Q: The target is the Gll1213 protein from Gloeobacter: MSNAVGRSRPVSGNAAEPGAGSLQQAVAVDNYRAIKVLSIQFSLSRKQVKEIFGISERTQYRYERENPMLKPSVGDRLKRFRRILTQAVDLFEDEGEAERWLASSKVDLEGLAPLDLLGTDEGSKRVEQMLYRAEYGIFG

The starting minibinder is: MLSVKDRLRIREKIKELNKFLEKGATLEEAKESARDIAKYFMSEFEGSDEEAVEEFREVVENLDKIESVEELQKMLSLVYIKYI

All structures and binding changes here come from computer predictions of the interface rather than from measurements. With the starting binder as the reference, is L76Y together with I81S likely to hurt the interaction?

A: Yes, it is predicted to hurt badly. In the reference, the binder's Ile81, on helix 4, nestles among the target's Phe92, Trp101, Leu131 and Ala134, while its Leu76 rests against target Phe139. The mutant cannot be placed reliably. Small, polar serine probably suits that hydrophobic patch poorly, though the tyrosine may share the blame.

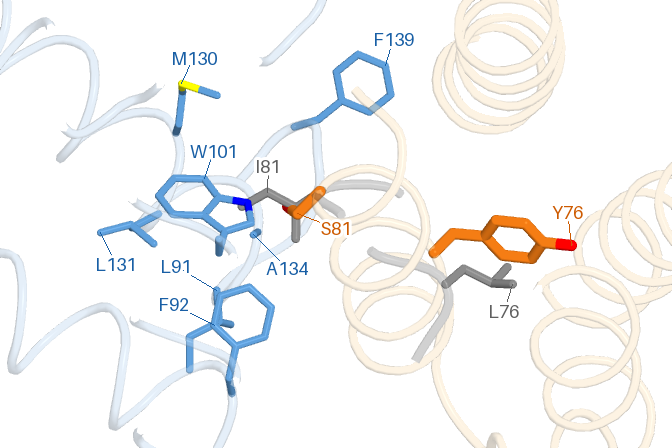
I81S and L76Y near target Phe92, Trp101 and Phe139, with old side chains in gray, new ones in orange and target residues in blue. Only one of the repeated predictions is pictured each time, with dashes for its possible hydrogen bonds; the discussion ignores those that don't recur across predictions.

Q: If we make L8F and R11H, do we lose predicted affinity?

A: Yes, predicted affinity falls. On the binder's helix 1, Leu8 normally touches target Val107, and Arg11 forms a salt bridge with target Asp108. The new binding geometry is uncertain. Histidine, shorter and mostly uncharged, would struggle to replace that bridge, but its effect cannot be separated from that of the bulkier phenylalanine.

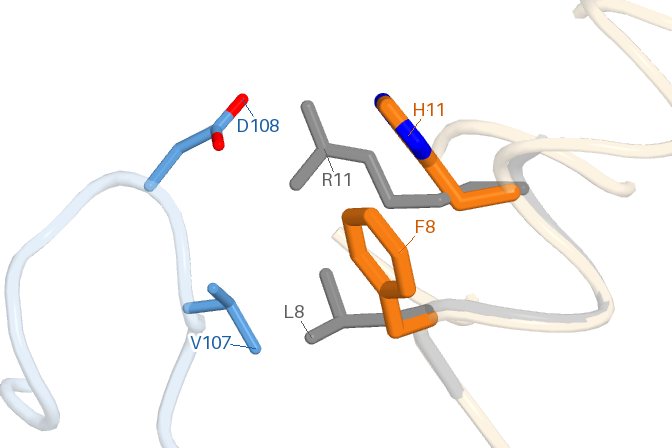
R11H and L8F overlaid on the reference pose, beside target Val107 and Asp108.

Q: Imagine a design that differs from the reference only by L8Y and L78P. How would it compare?

A: Its predicted affinity is far lower, and no dependable arrangement of the complex emerges. The two binder leucines originally meet target Val107 and Leu91, respectively. Proline lacks the backbone hydrogen-bond donor that helices rely on, so it may distort helix 4, although the tyrosine could also contribute.

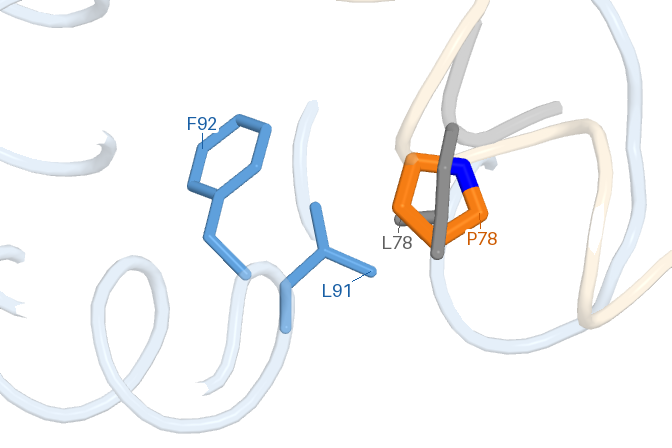
L78P with target Leu91 and Phe92.

Q: Is K15E likely to hurt the interaction?

A: No, it is actually predicted to help, and this design becomes the reference. Neither lysine nor glutamate at this helix 1 position keeps a consistent contact with the target, so direct contacts don't explain the gain. Reversing the charge might alter longer-range electrostatics or the helix itself.

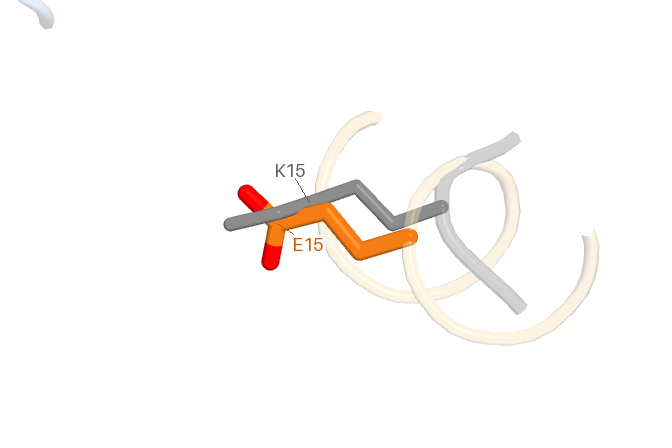
K15E, with no target residue near enough to show.

Q: If we make L78M and K82H, does modelled affinity drop?

A: No, modelled affinity is roughly kept, and the reference stays. The binder's Met78 lies against target Leu91 and Phe92, just as leucine does. Its Lys82 has a salt bridge to target Glu97 and a backbone hydrogen bond to target Lys106, whereas histidine merely grazes Lys106. Binder Glu55 also no longer sits near the like charge of target Glu97. The bridge may be dispensable, or these changes may offset each other.

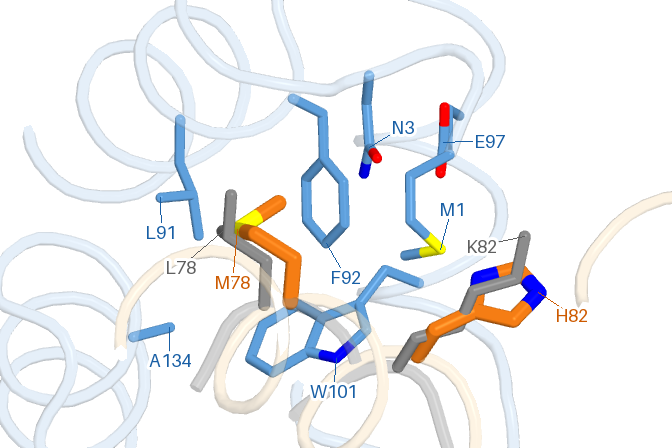
K82H and L78M, with target residues including Leu91, Phe92 and Glu97.

Q: Suppose the only difference from the reference is I84N. How does that compare?

A: Expected affinity is much lower. This terminal binder residue keeps its backbone hydrogen bonds to target Val107 and Asp108, and even adds packing against Asp108 and Met130. However, binder Ile81 and Lys82 lose their backbone hydrogen bonds to target Lys106, and binder Glu58 approaches the like-charged target Glu97. The mutation may unsettle the end of helix 4.

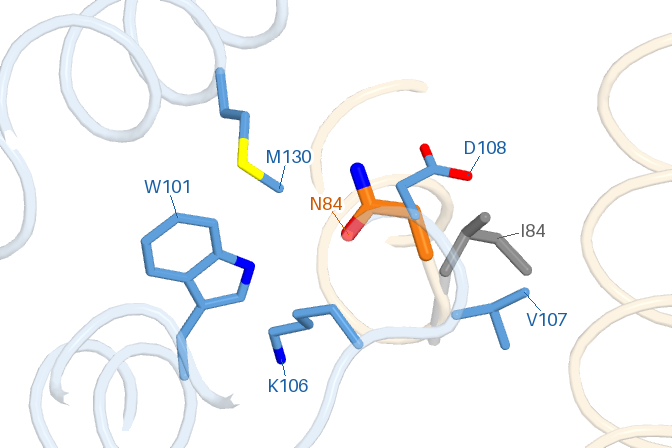
I84N among target Trp101, Lys106, Val107, Asp108 and Met130.

Q: Would I84Y be likely to harm the interaction?

A: Yes, the prediction is weaker binding. The binder's Tyr84 preserves the backbone pairing and leans on target Lys106, Asp108 and Met130. Meanwhile, binder Lys74 loses its salt bridge to target Glu135, and binder Ser77 leaves target Gly137. Accommodating the ring seems to cost more along helix 4 than it earns locally.

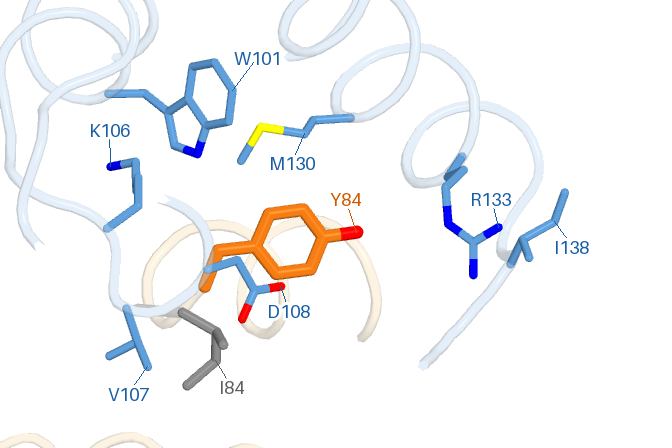
I84Y with target residues including Lys106, Val107, Asp108 and Met130.

Q: Do R7M and I81E together cost us predicted affinity?

A: Yes, predicted affinity falls steeply, and the binder's placement becomes unreliable. In the reference, its Arg7 hydrogen-bonds to the backbone of target Ser105, which a methionine side chain cannot reproduce. Its Ile81 occupies the hydrophobic patch around target Phe92 and Trp101, where burying glutamate's charge is probably costly. Either mutation, or both, could be responsible.

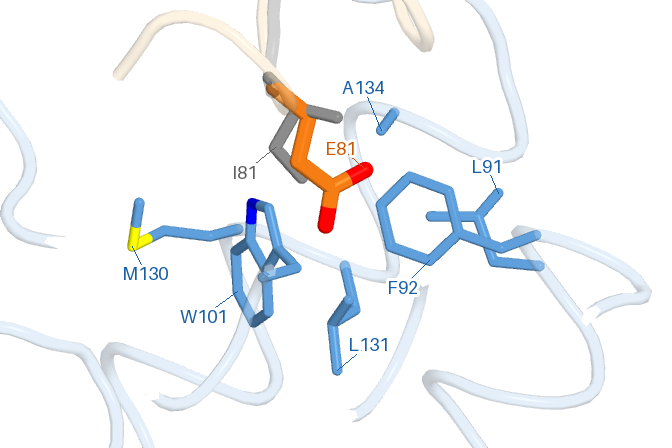
I81E overlaid on the reference pose, among target Leu91, Phe92, Trp101, Met130, Leu131 and Ala134.

Q: Picture the reference with just R7W and I14W. How would it fare?

A: It has lower computed affinity. The binder's Trp7 still touches target Val107 but lacks arginine's hydrogen bond to target Ser105. Its Trp14 meets target Phe139, as isoleucine does, yet binder Tyr80 loses contact with that ring, and the bridge from binder Lys74 to target Glu135 disappears. The large tryptophans may be displacing useful contacts.

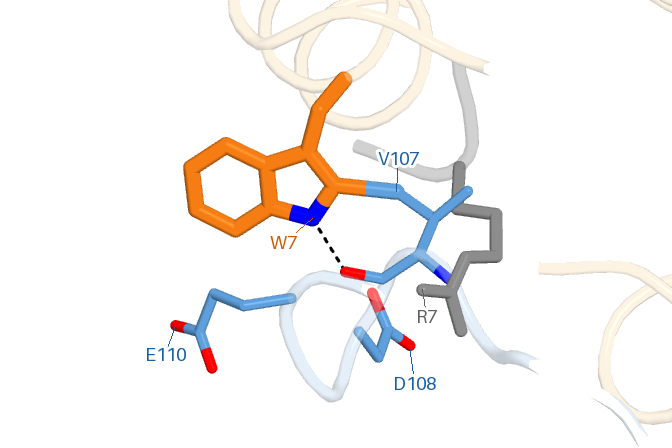
R7W near target Val107, Asp108 and Glu110, with the old binder overlaid on the new pose.

Q: Is L8M combined with I84H likely to hurt?

A: Yes, severely, according to the prediction. The reference has binder Leu8 against target Val107, and the backbone of binder Ile84 paired with target Val107 and Asp108. The mutant's structure is too uncertain to read contacts from. The loss fits the earlier sensitivity of position 84, though L8M is not tested alone.

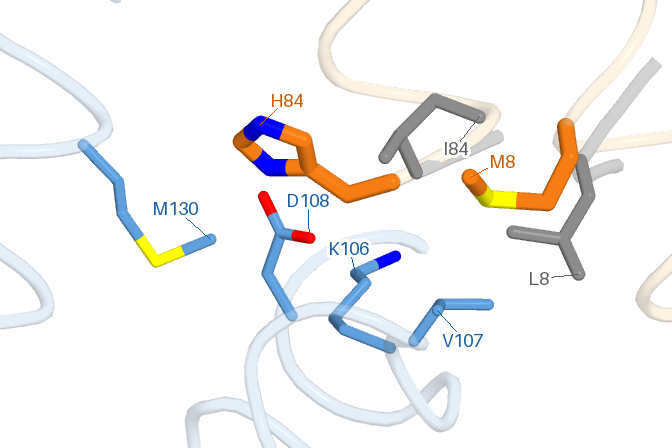
I84H and L8M beside target Lys106, Val107, Asp108 and Met130.

Q: If we make R11K and I14L, do we lose computed affinity?

A: No, we gain a great deal of computed affinity, and both mutations join K15E in the reference. The binder's Lys11 keeps the salt bridge to target Asp108, and its Leu14 stays against target Phe139. Nearby, binder Glu15 now reaches target Gly140, and binder Asn18 hydrogen-bonds to the backbone of target Phe139, although binder Ser77 loses contact with that residue. Together, these conservative changes may seat helix 1 better.

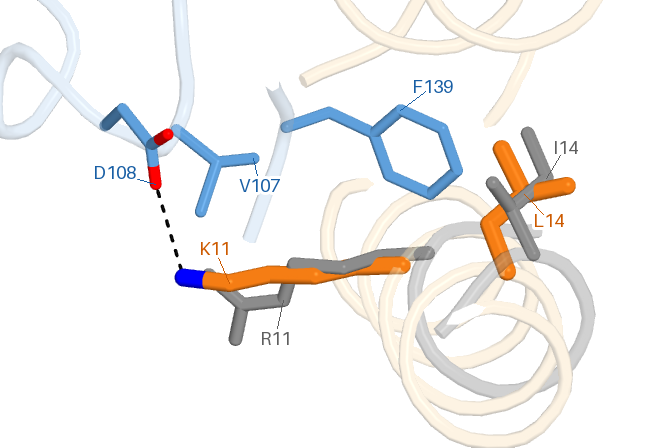
R11K and I14L with target Val107, Asp108 and Phe139.

Q: Imagine changing only L76H in this reference. How would it compare?

A: Predicted affinity is far lower. The binder's His76 still touches target Phe139, but the contacts just gained by binder Glu15 and Asn18 vanish, along with that between binder Ser77 and target Gly137. Nonpolar leucine probably holds this end of the target in place better than the more polar histidine.

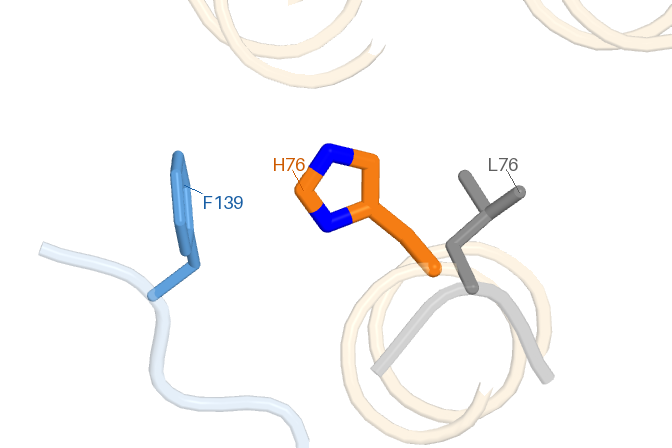
L76H next to target Phe139.

Q: Is N18D likely to hurt the interaction?

A: Yes, it is expected to hurt. The binder's Asp18 remains against target Phe139 but loses the hydrogen bond to its backbone, and binder Glu15 parts from target Gly140. Asparagine's amide can donate a hydrogen bond while aspartate's carboxylate cannot, which may explain the difference despite their similar shapes.

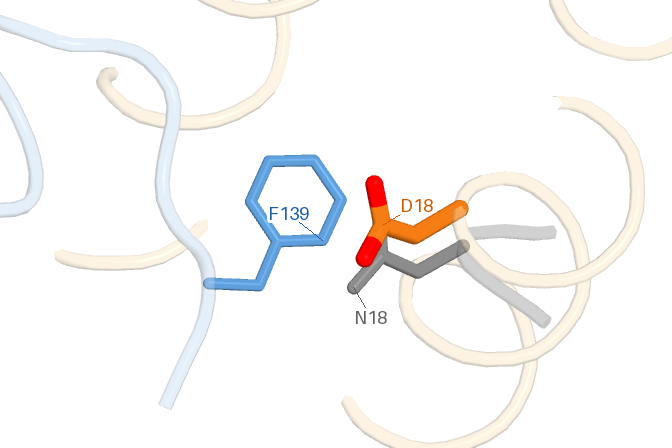
N18D beside target Phe139.

Q: With Q73R and I81M, does predicted affinity fall?

A: No, it is predicted to rise, and both mutations carry into the reference. Binder position 73 touches target Gly137 either way. The binder's Met81 keeps isoleucine's contacts with target Phe92, Trp101 and Ala134, and also reaches Met130 and Leu131. Binder Tyr80 gains packing against target Asp108, while binder Asn18 loses its hydrogen bond. Flexible, nonpolar methionine plausibly fills the patch better, but the arginine may contribute too.

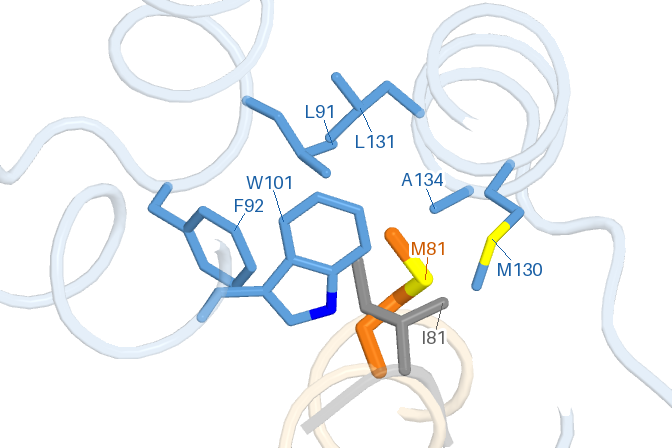
I81M among target Leu91, Phe92, Trp101, Met130, Leu131 and Ala134.

Q: Consider a design that differs only by K11M. Where does it stand?

A: Its modelled affinity is far below the reference. The binder's Lys11 forms a salt bridge with target Asp108, which methionine only brushes. Binder Tyr80 also loses its hydrogen bond and packing there, and binder Arg7 loses its bond to target Ser105. Since methionine is similar in size to lysine, the missing positive charge is the likely cause.

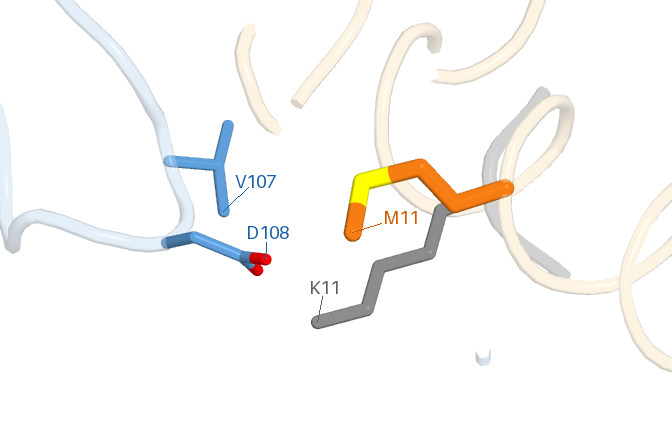
K11M near target Val107 and Asp108.

Q: Are K11R and K74H together likely to hurt?

A: Yes, binding is predicted to weaken. The binder's Arg11 retains the bridge to target Asp108, but its His74 gives up lysine's bridge to target Glu135 and only skims the surface. That loss is a plausible cause. However, K11R also undoes part of an earlier favorable pair, so histidine cannot take all the blame.

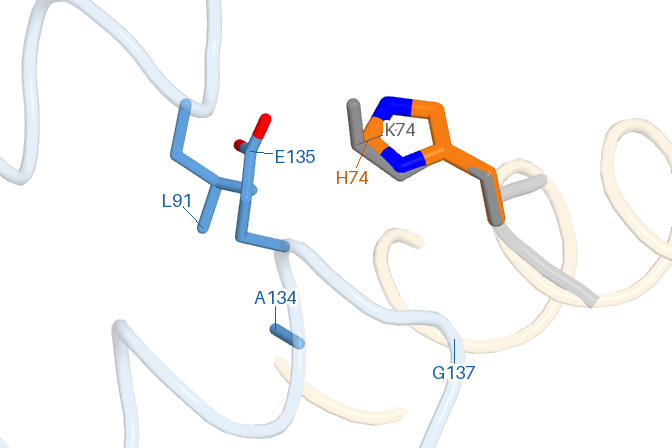
K74H with target Leu91, Ala134, Glu135 and Gly137.

Q: If we make R73K and I84N, do we lose expected affinity?

A: Yes, expected affinity drops sharply. The binder's Lys73 touches target Gly137 as arginine does, but its Asn84 keeps backbone pairing only with target Asp108, letting go of Val107. Binder Met81 also leaves target Phe92, and binder Lys82 loses its backbone bond to target Lys106. I84N is the likelier cause, given its large effect alone on an earlier reference.

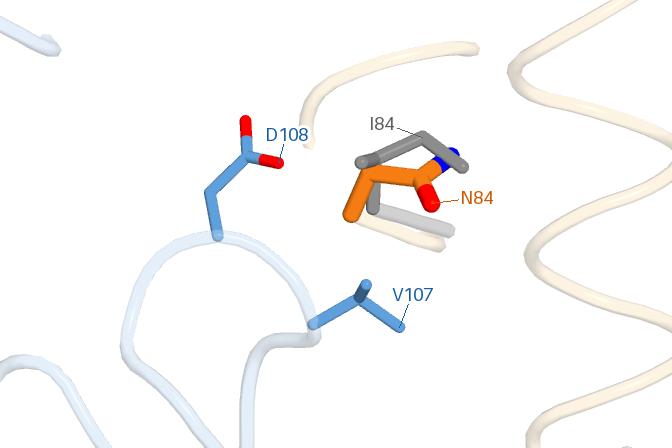
I84N beside target Val107 and Asp108.

Q: Which design comes out best overall?

A: The one carrying R11K, I14L, K15E, Q73R and I81M. It is predicted to bind far better than the starting binder, and its interface is modelled with confidence.

Its sequence is: MLSVKDRLRIKEKLEELNKFLEKGATLEEAKESARDIAKYFMSEFEGSDEEAVEEFREVVENLDKIESVEELRKMLSLVYMKYI

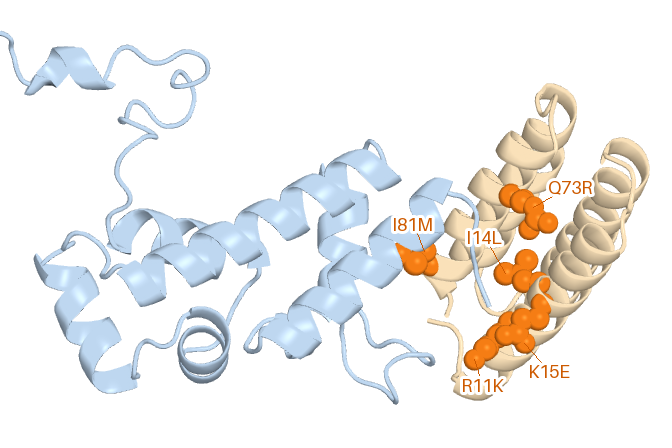
The whole final complex, with the target in pale blue, the binder in pale orange and side chains that differ from the start as orange spheres.

Q: What does this target want from a binder?

A: The predictions favor a nonpolar side chain at binder position 81, facing the target's Phe92, Trp101, Met130, Leu131 and Ala134. The best design has methionine there. They also favor leucines at binder positions 14 and 76 around target Phe139, with asparagine at 18. A positive charge at binder position 11, lysine in the best design, complements target Asp108, and binder Lys74 appears to do the same for target Glu135.

Along the target's loop from Ser105 to Asp108, the predictions favor keeping the binder's Ile84 and probably its Arg7 and Leu8, though those two are only changed alongside other mutations. Glutamate is preferred to lysine at binder position 15 for unclear reasons, while methionine at 78 and histidine at 82 are tolerated together.

The clearest things to avoid in the binder are removing the charge at 11 and introducing aspartate at 18, histidine at 76, or asparagine or tyrosine at 84. Paired mutations also argue against polar or charged residues at 81, proline in helix 4 and bulky aromatics on the contact face of helix 1. A side chain that adds local contacts can still lower predicted affinity, so check that the neighboring hydrogen bonds and salt bridges survive.